# Mutating an antibody interface with a deazaflavin-dependent oxidoreductase

The surface covered by this antibody Fv is a polar patch of helices and loops, rich in acidic side chains. It belongs to a deazaflavin-dependent oxidoreductase of the nitroreductase family, from the Terrabacteria group. All structures here are computed, so every effect on binding is a prediction, not a measurement.

Target sequence: MPVIELTTIGRKSGQERAVLLTSPLQEGDTLVVVASRGGDDHHPAWYLNLVQNPQVGVVLKGQPKQQMTARVATSAERERMWPTVTATYKGYAGYQSKTDREIPLVLLEPIS

Starting Fv: VH: EVQLVESGGGLVKPGGSLRLSCAASGFTFSSSDMHWVRQAPGKGLEWVSSISKAGAITYYADSVKGRFTISRDNSGNSLFLQMNSLRVEDTAVYYCARTVVTEIYGRTRRYIDNWGQGTLVTVSS VL: QSVLTQTPSASGTPGQRVTISCSGSRSLFGGPRVYWFQQFPGAAPQLLIYRGDERLSGVPARFSGSKSDTSASLAISGLRSEDEAHYYCAAGEGLVKILVFGGGTKVTVL

Structure prediction before any mutation:
């Protein structure tokens, strides 16, 4: 699973916030990331940030930071992708088992 | 005013087929995972099948796998159970039920609350 | 498939405390989807407790739940004649998969 650095705009502060994430699934140039927060009942801050401001920065494999558009997977997309996400890393199924929160999948799409 | 109304039950011979329906109203049907649960006369509750809100993920009890098919029509607010190769042990009241998703103090809660009245399936020679 | 094991019956006189137990695996009870249902004869089940210990709105406070990683309990304090019913524990492993039910406990009010 590739590791990325995701930069979001803090929804309250307006400041850039960076986190390291893994991407268990890629579809073309789209990177899929998981808002699991280890199975916590609350969404991670980076998820809440990108819902409010979907323009995000991404650093992949030592490449220069690029801008991408974040989008929350629809129910149909999540149902299609979740089996692959959990097959890639079974820990995501474990995180989902700990919480009633439907752990979102987020698509990081290239700006074209 | 949430309502789930099952229909399609009846008397059928072993090896026969029935299609059950569950009509939903009073909530956003496409936002709820749905379930079939049955109860044989004088017996306990037995989970039968579940389907995800978008319809792409289905699960079945081992006792019905390969014989029953769960499906949904989100535009028509309806849940279905196609029951093939029926056996005497499939005799039961069949309930549909929904998963409620709500937030309490900023935390998500999930539970099975609204159940239909049930429809009786009798499999007998 | 996973199994939940319940005591088959319990009884008490009005005003007493009755406790019903349910045992199951860590994969079922280690998560939040643990439920108790009440069922009267001829009626559909009704939810009492979710998350192992949270009462659904409108459920009397005399009903209380607790759970561990391998068991769940329902207690009825101040037992009343209208509490005579079957009670089922249930658990889910995932968001969509799977309600597993215990065999039920018939509570009799003497």
């Amino acid at each position: 699973m590739p590791v990325i650095e995701l930069t979001t705009i803090g929804r309250k502060s307006g400041q850039e916030r960076a986190v390291l994430l893994t991407s268990p699934l890629q579809e073309g140039d789209t990177l899929v990331v998981v808002a699991s927060r280890g199975g916590d009942d609350h969404h991670p801050a980076w998820y809440l940030n990108l819902v409010q401001n979907p323009q995000v920065g991404v650093v992949l494999k030592g490449q220069p930071k690029q801008q991408m558009t974040a989008r929350v997977a629809t129910s149909a997309e999540r149902e299609r992708m979740w089996p692959t996400v959990t097959a890639t890393y079974k820990g995501y199924a474990g995180y989902q088992s700990k919480t009633d929160r439907e752990i979102p999948l987020v698509l990081l799409e290239p700006i074209s | 005013e949430v309502q789930l109304v099952e229909s399609g039950g009846g008397l059928v011979k072993p090896g026969g087929s029935l299609r059950l329906s569950c009509a939903a109203s009073g909530f956003t049907f496409s936002s709820s995972d749905m379930h079939w649960v049955r109860q044989a006369p004088g017996k306990g509750l037995e989970w039968v099948s579940s389907i995800s809100k978008a319809g792409a993920i289905t699960y079945y009890a081992d006792s019905v796998k390969g014989r029953f098919t769960i499906s949904r029509d989100n535009s028509g607010n309806s849940l279905f159970l196609q029951m093939n190769s029926l056996r005497v042990e499939d005799t039961a009241v069949y309930y549909c039920a929904r998963t409620v998703v709500t937030e309490i103090y900023g935390r998500t809660r999930r539970y099975i609350d609204n159940w239909g009245q049930g429809t009786l399936v009798t499999v007998s020679s | 498939q996973s199994v939940l094991t319940q005591t088959p019956s319990a009884s008490g006189t009005p005003g007493q405390r009755v406790t019903i137990s349910c045992s199951g695996s860590r994969s079922l009870f280690g998560g939040p989807r643990v439920y108790w249902f009440q069922q009267f004869p001829g009626a559909a089940p009704q939810l009492l407790i979710y998350r192992g210990d949270e009462r659904l709105s409108g459920v009397p406070a005399r009903f209380s739940g607790s759970k561990s990683d391998t068991s769940a309990s329902l207690a009825i304090s101040g037992l009343r004649s209208e509490d005579e019913a079957h009670y089922y524990c249930a658990a889910g492993e995932g968001l969509v998969k799977i309600l597993v039910f215990g065999g039920g406990t018939k509570v009799t009010v003497l």

Numbering is sequential along each chain, and residues without a heavy-chain or light-chain label belong to the target. Initially, heavy-chain CDR-H2 surrounds Glu79 and reaches Glu102, while CDR-H3 and the light-chain loops meet Asp41 and the stretch from Gln96 to Glu102. Each candidate is compared with the baseline, the best design so far.

## 1. Light-chain R33S + L95Y

Light-chain R33S + L95Y ranks worse than the starting baseline. In CDR-L1, light-chain Arg33 forms a salt bridge with Asp100 and hydrogen bonds to the backbone of Gln96, Ser97 and Thr99, whereas serine only grazes Asp100. In CDR-L3, tyrosine keeps leucine's packing against Gln96 and Glu102 and adds a hydrogen bond to Glu102. That bond probably cannot repay the loss of the arginine network.

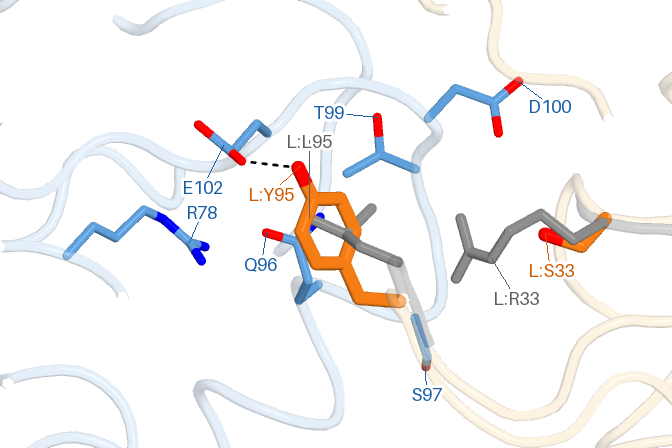
Light-chain R33S + L95Y near target Gln96, Ser97, Thr99, Asp100 and Glu102, with old side chains gray, new ones orange and target residues blue. Each close-up shows one of several predicted models, with close polar atoms joined by dashes; the discussion ignores those that don't recur across predictions.

## 2. Heavy-chain A56R + R107L

With heavy-chain A56R + R107L, the modelled interaction gets weaker. Arginine at heavy-chain 56 still lies against Glu79, but loses alanine's backbone hydrogen bond and forms no salt bridge. Leucine at heavy-chain 107, in CDR-H3, trades a salt bridge with Asp41 for packing against Asp41 and His42. Either lost polar contact could contribute.

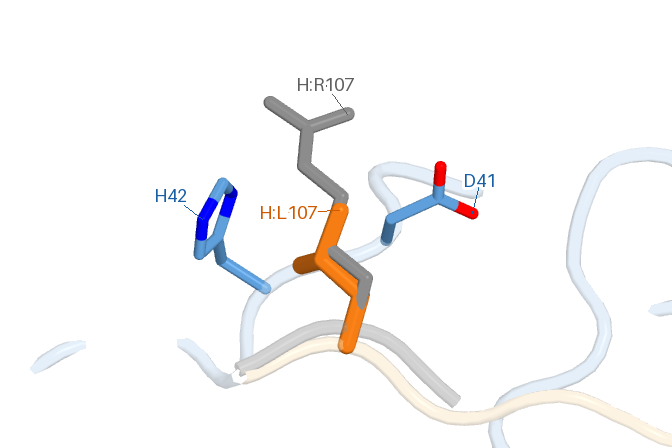
Heavy-chain R107L beside target Asp41 and His42.

## 3. Heavy-chain K53E + A56N

Heavy-chain K53E + A56N brings a large predicted loss. In the baseline, both positions hydrogen-bond to Glu79 through their backbones, and heavy-chain Lys53 pairs with Glu102. The candidate cannot be placed reliably, so its contacts are unknown. Repulsion between the new glutamate and this acidic surface is plausible, although the asparagine may also matter.

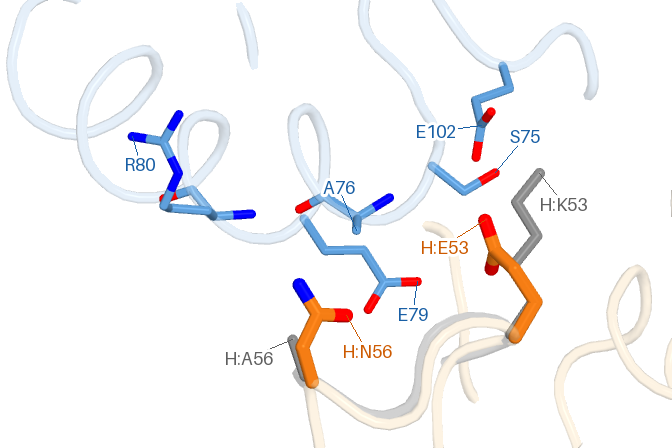
Heavy-chain K53E + A56N, laid onto the earlier design's pose, near target Ala76, Glu79 and Glu102.

## 4. Heavy-chain T108I + R109S

Heavy-chain T108I + R109S is expected to reduce affinity sharply. Heavy-chain Thr108 rests against Asp100 and Arg101, while heavy-chain Arg109 only brushes Asp41 and Asp100. No dependable pose emerges. Isoleucine may fit poorly, or the arginine may supply useful charge despite its marginal contact.

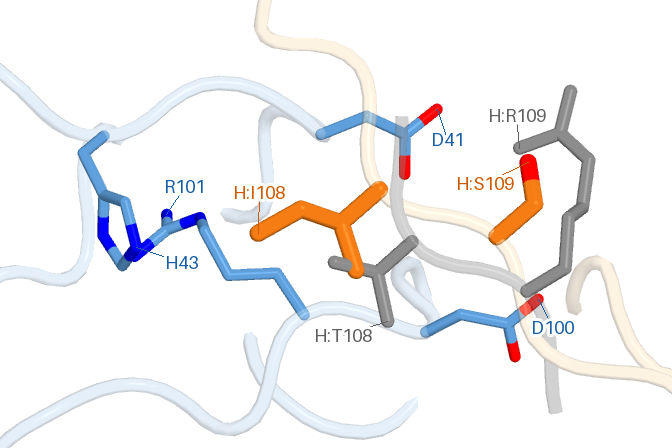
Heavy-chain T108I + R109S near target Asp41, His43, Asp100 and Arg101.

## 5. Heavy-chain R110P + light-chain P32G

Pairing heavy-chain R110P with light-chain P32G ranks far worse and leaves the pose uncertain. Heavy-chain Arg110 lies against Asp100, with hydrogen bonds involving both residues' backbones, and light-chain Pro32 packs along Lys98, Thr99 and Asp100. Proline lacks a backbone NH and glycine lacks a side chain, so the pair may undermine both supports for this loop.

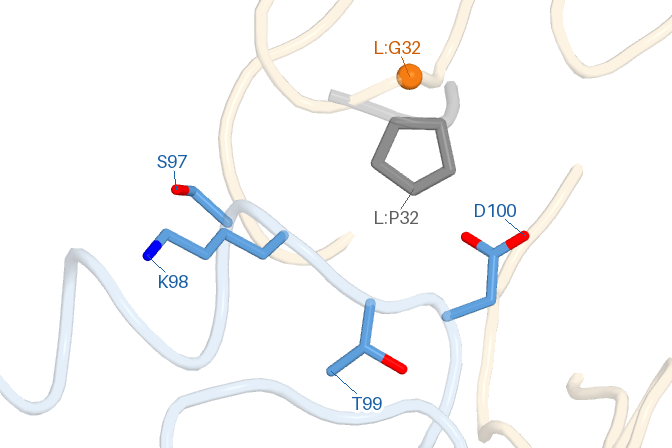
Light-chain P32G, laid onto the earlier design's pose, beside target Lys98, Thr99 and Asp100.

## 6. Heavy-chain R107F + R110F

The modelled interaction gets much weaker with heavy-chain R107F + R110F, and no trustworthy arrangement is found. The original arginines engage Asp41 and Asp100, respectively. Phenylalanine offers bulk without charge or side-chain hydrogen bonding, which probably suits these aspartates poorly.

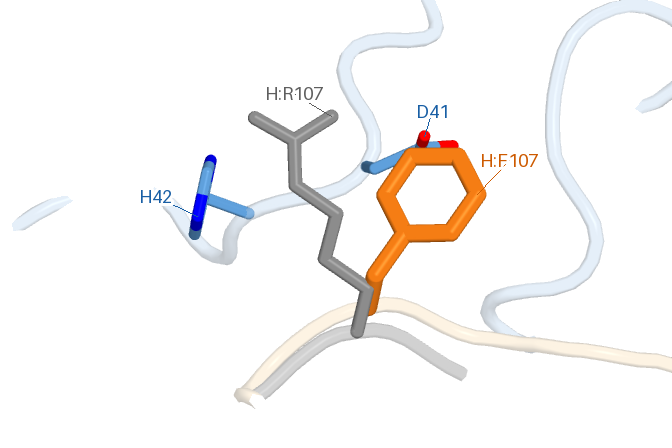
Heavy-chain R107F, laid onto the earlier design's pose, beside target Asp41 and His42.

## 7. Heavy-chain I57A + light-chain R51T

A large loss is predicted for heavy-chain I57A + light-chain R51T. Heavy-chain Ile57 packs against Glu79, while light-chain Arg51, in CDR-L2, forms salt bridges with Asp41 and Asp100. The candidate's placement is unresolved, but shortening both side chains plausibly removes packing from one part of the site and charge pairing from another.

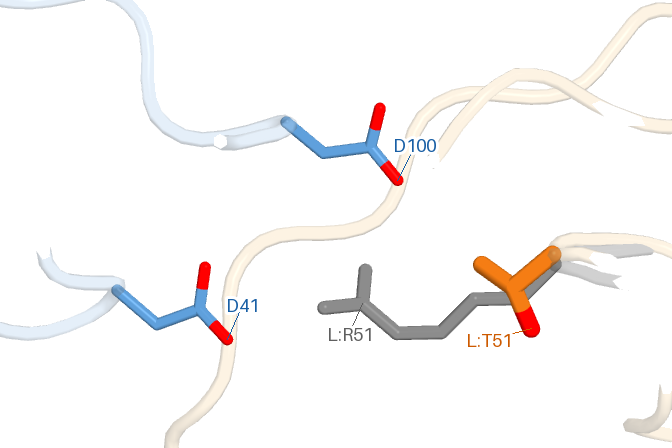
Light-chain R51T, laid onto the earlier design's pose, near target Asp41 and Asp100.

## 8. Heavy-chain R107K + light-chain R33K

Heavy-chain R107K + light-chain R33K is expected to reduce affinity. Lysine at heavy-chain 107 touches Asp41 without the former salt bridge. Lysine at light-chain 33 keeps the Asp100 salt bridge and the Thr99 backbone bond, but loses the bonds to Gln96 and Ser97. Since charge is conserved, arginine's reach and multiple hydrogen-bond donors appear to matter at one or both positions.

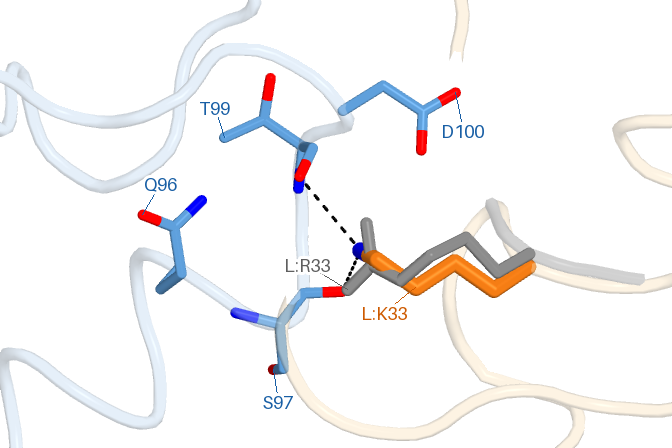
Light-chain R33K beside target Gln96, Ser97, Thr99 and Asp100.

## 9. Heavy-chain R110I + light-chain P32I

Heavy-chain R110I + light-chain P32I ranks far worse, with no convincing pose. Isoleucine can reproduce neither arginine's side-chain hydrogen bonding at Asp100 nor the compact proline ring lying along Lys98 to Asp100. As in candidate 5, both positions change together, so their contributions cannot be separated.

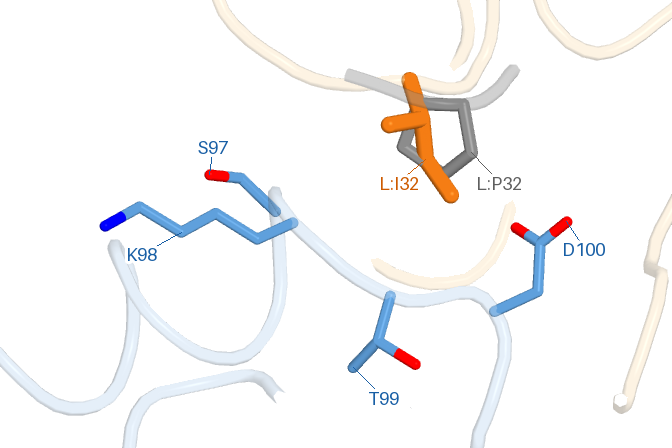
Light-chain P32I beside target Ser97, Lys98, Thr99 and Asp100.

## 10. Heavy-chain S52H + K53Q

For heavy-chain S52H + K53Q, the predicted loss is large. Histidine keeps serine's packing against Glu79 but not its hydrogen bond. Glutamine bonds to Ser75, giving up lysine's Glu102 salt bridge and backbone bond to Glu79, while light-chain Leu95 gains contact with Asp100. Together with candidate 3, this suggests a preference for positive charge at heavy-chain 53.

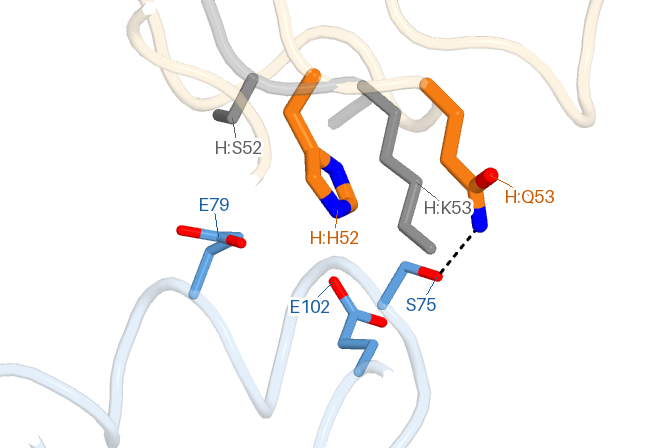
Heavy-chain S52H + K53Q near target Ser75, Glu79 and Glu102.

## 11. Heavy-chain A54S + R109H

Heavy-chain A54S + R109H makes the modelled interaction much weaker. Serine hydrogen-bonds to Glu79, but alanine's backbone bond and its packing against Ala76 and Glu79 disappear. Histidine makes no stable contact where arginine skimmed Asp41 and Asp100. Heavy-chain Arg110 also loses its backbone bond to Asp100, which light-chain Leu95 now touches. Lost packing and a disturbed CDR-H3 are both possible causes.

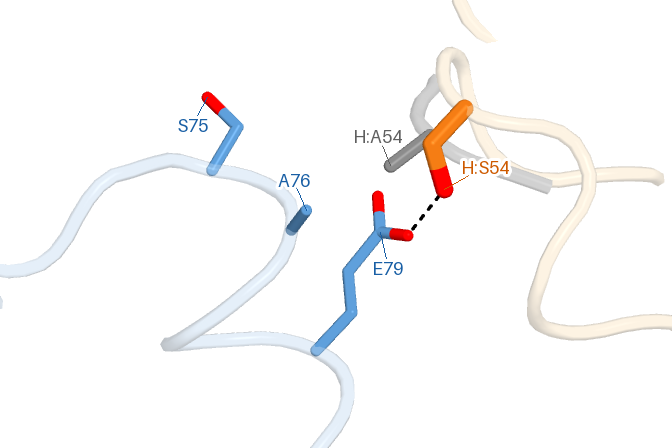
Heavy-chain A54S beside target Ser75, Ala76 and Glu79.

## 12. Heavy-chain S52L + T108W

Heavy-chain S52L + T108W ranks better and becomes the baseline. Leucine packs against Glu79 without serine's hydrogen bond, so that bond is dispensable in this combination. Tryptophan retains threonine's packing against Asp100 and Arg101 and adds a hydrogen bond to the Asp41 backbone. Elsewhere, heavy-chain Ile57 reaches Pro83 and light-chain Arg33 packs against Ser97. A fuller fit may explain the gain, though neither mutation is tested alone.

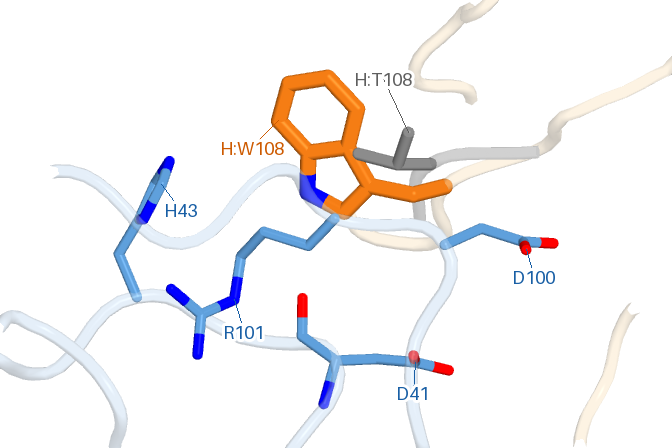
Heavy-chain T108W near target Asp41, His43, Asp100 and Arg101.

## 13. Heavy-chain A56L + light-chain G94P

Heavy-chain A56L + light-chain G94P is expected to enhance affinity, and both mutations are carried forward. Leucine preserves alanine's packing and backbone bond at Glu79, a bond that arginine lost in candidate 2, and extends to Ala76. Proline rests against Ser97, which glycine hardly reached, and may stiffen CDR-L3. These additions seem to outweigh the lost packing of light-chain Leu95 against Gln96.

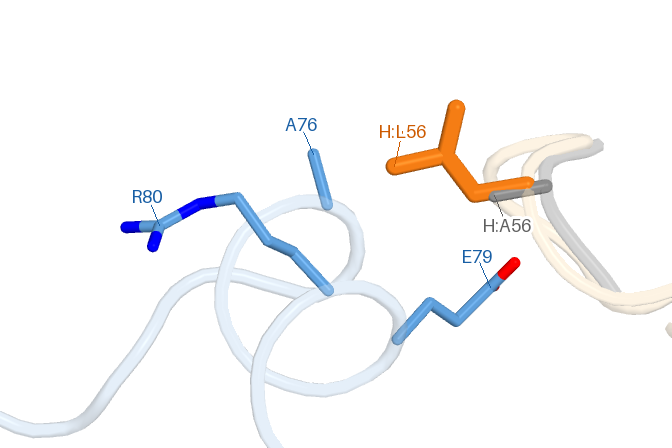
Heavy-chain A56L beside target Ala76, Glu79 and Arg80.

## 14. Light-chain R51N + P94Y

Light-chain R51N + P94Y gives a predicted loss, leaving candidate 13 as the baseline. Asparagine holds no lasting contact where arginine bridged Asp41 and Asp100, while tyrosine packs against Ser97 as proline did. The missing salt bridges are the likelier cause, consistent with candidate 7, though losing proline's rigidity may contribute.

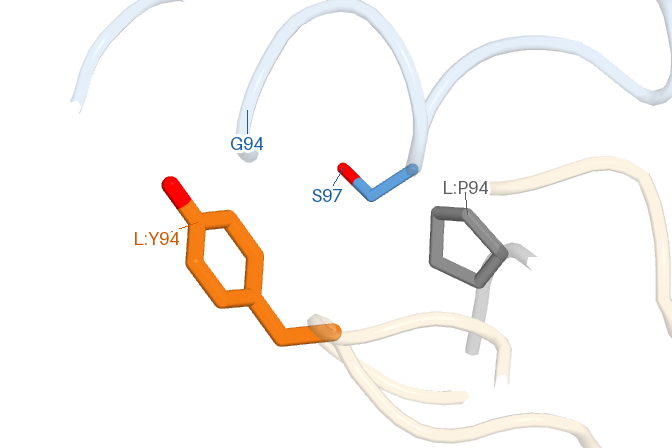
Light-chain P94Y near target Gly94 and Ser97, with the old binder laid onto the new pose.

## 15. Heavy-chain I104S + light-chain L95F

With heavy-chain I104S + light-chain L95F, the modelled interaction gets stronger, and both mutations join the baseline. In this comparison, neither the CDR-H3 nor the CDR-L3 position holds a steady target contact before or after mutation. The contacts therefore do not explain the gain.

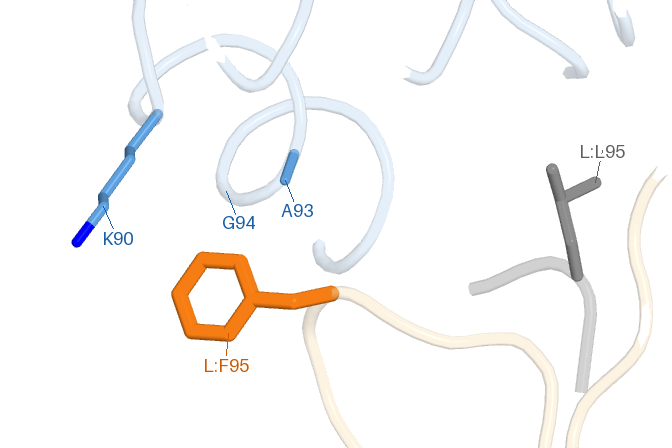
Light-chain L95F with target Lys90, Ala93 and Gly94, showing the old binder laid onto the new pose.

## What the predictions favor at this surface

Candidate 15 is the best design overall, ranking far better than the start, with a confidently modelled interface. It carries heavy-chain S52L + A56L + I104S + T108W and light-chain G94P + L95F.

Final Fv: VH: EVQLVESGGGLVKPGGSLRLSCAASGFTFSSSDMHWVRQAPGKGLEWVSSILKAGLITYYADSVKGRFTISRDNSGNSLFLQMNSLRVEDTAVYYCARTVVTESYGRWRRYIDNWGQGTLVTVSS VL: QSVLTQTPSASGTPGQRVTISCSGSRSLFGGPRVYWFQQFPGAAPQLLIYRGDERLSGVPARFSGSKSDTSASLAISGLRSEDEAHYYCAAGEPFVKILVFGGGTKVTVL

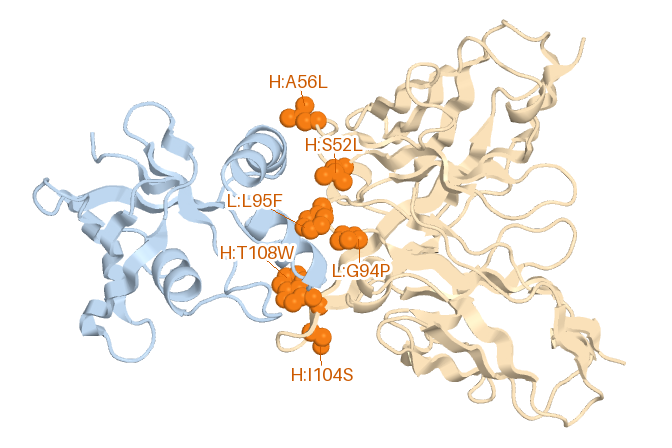
The final complex, with the target pale blue, the binder pale orange and side chains that differ from the start as orange spheres.

Around Glu79, the predictions favor backbone hydrogen bonds from heavy-chain residues 53 to 57, surrounded by nonpolar side chains. Heavy-chain Leu52, Ala54, Leu56 and Ile57 together cover Ser75, Ala76, Glu79, Arg80, Trp82 and Pro83, while heavy-chain Lys53 supplies the charge for Glu102.

Around Asp100, they favor arginine at light-chain 33 and 51 for salt bridges, and at heavy-chain 110 for bonding to the target backbone. Light-chain Pro32 and heavy-chain Trp108 provide ring-shaped packing surfaces. The final model shows no steady contact with Asp41, making it a less certain anchor, although every candidate replacing heavy-chain Arg107 or Arg109 ranks worse.

Because all mutations come in pairs, these preferences remain inferences. The predictions argue against removing or reversing positive charges near the acidic residues, assuming lysine can replace arginine, and trading CDR-H2 backbone bonds for new side-chain contacts. They favor adding nonpolar packing while keeping the polar contacts at Glu79, Asp100 and Glu102 largely intact.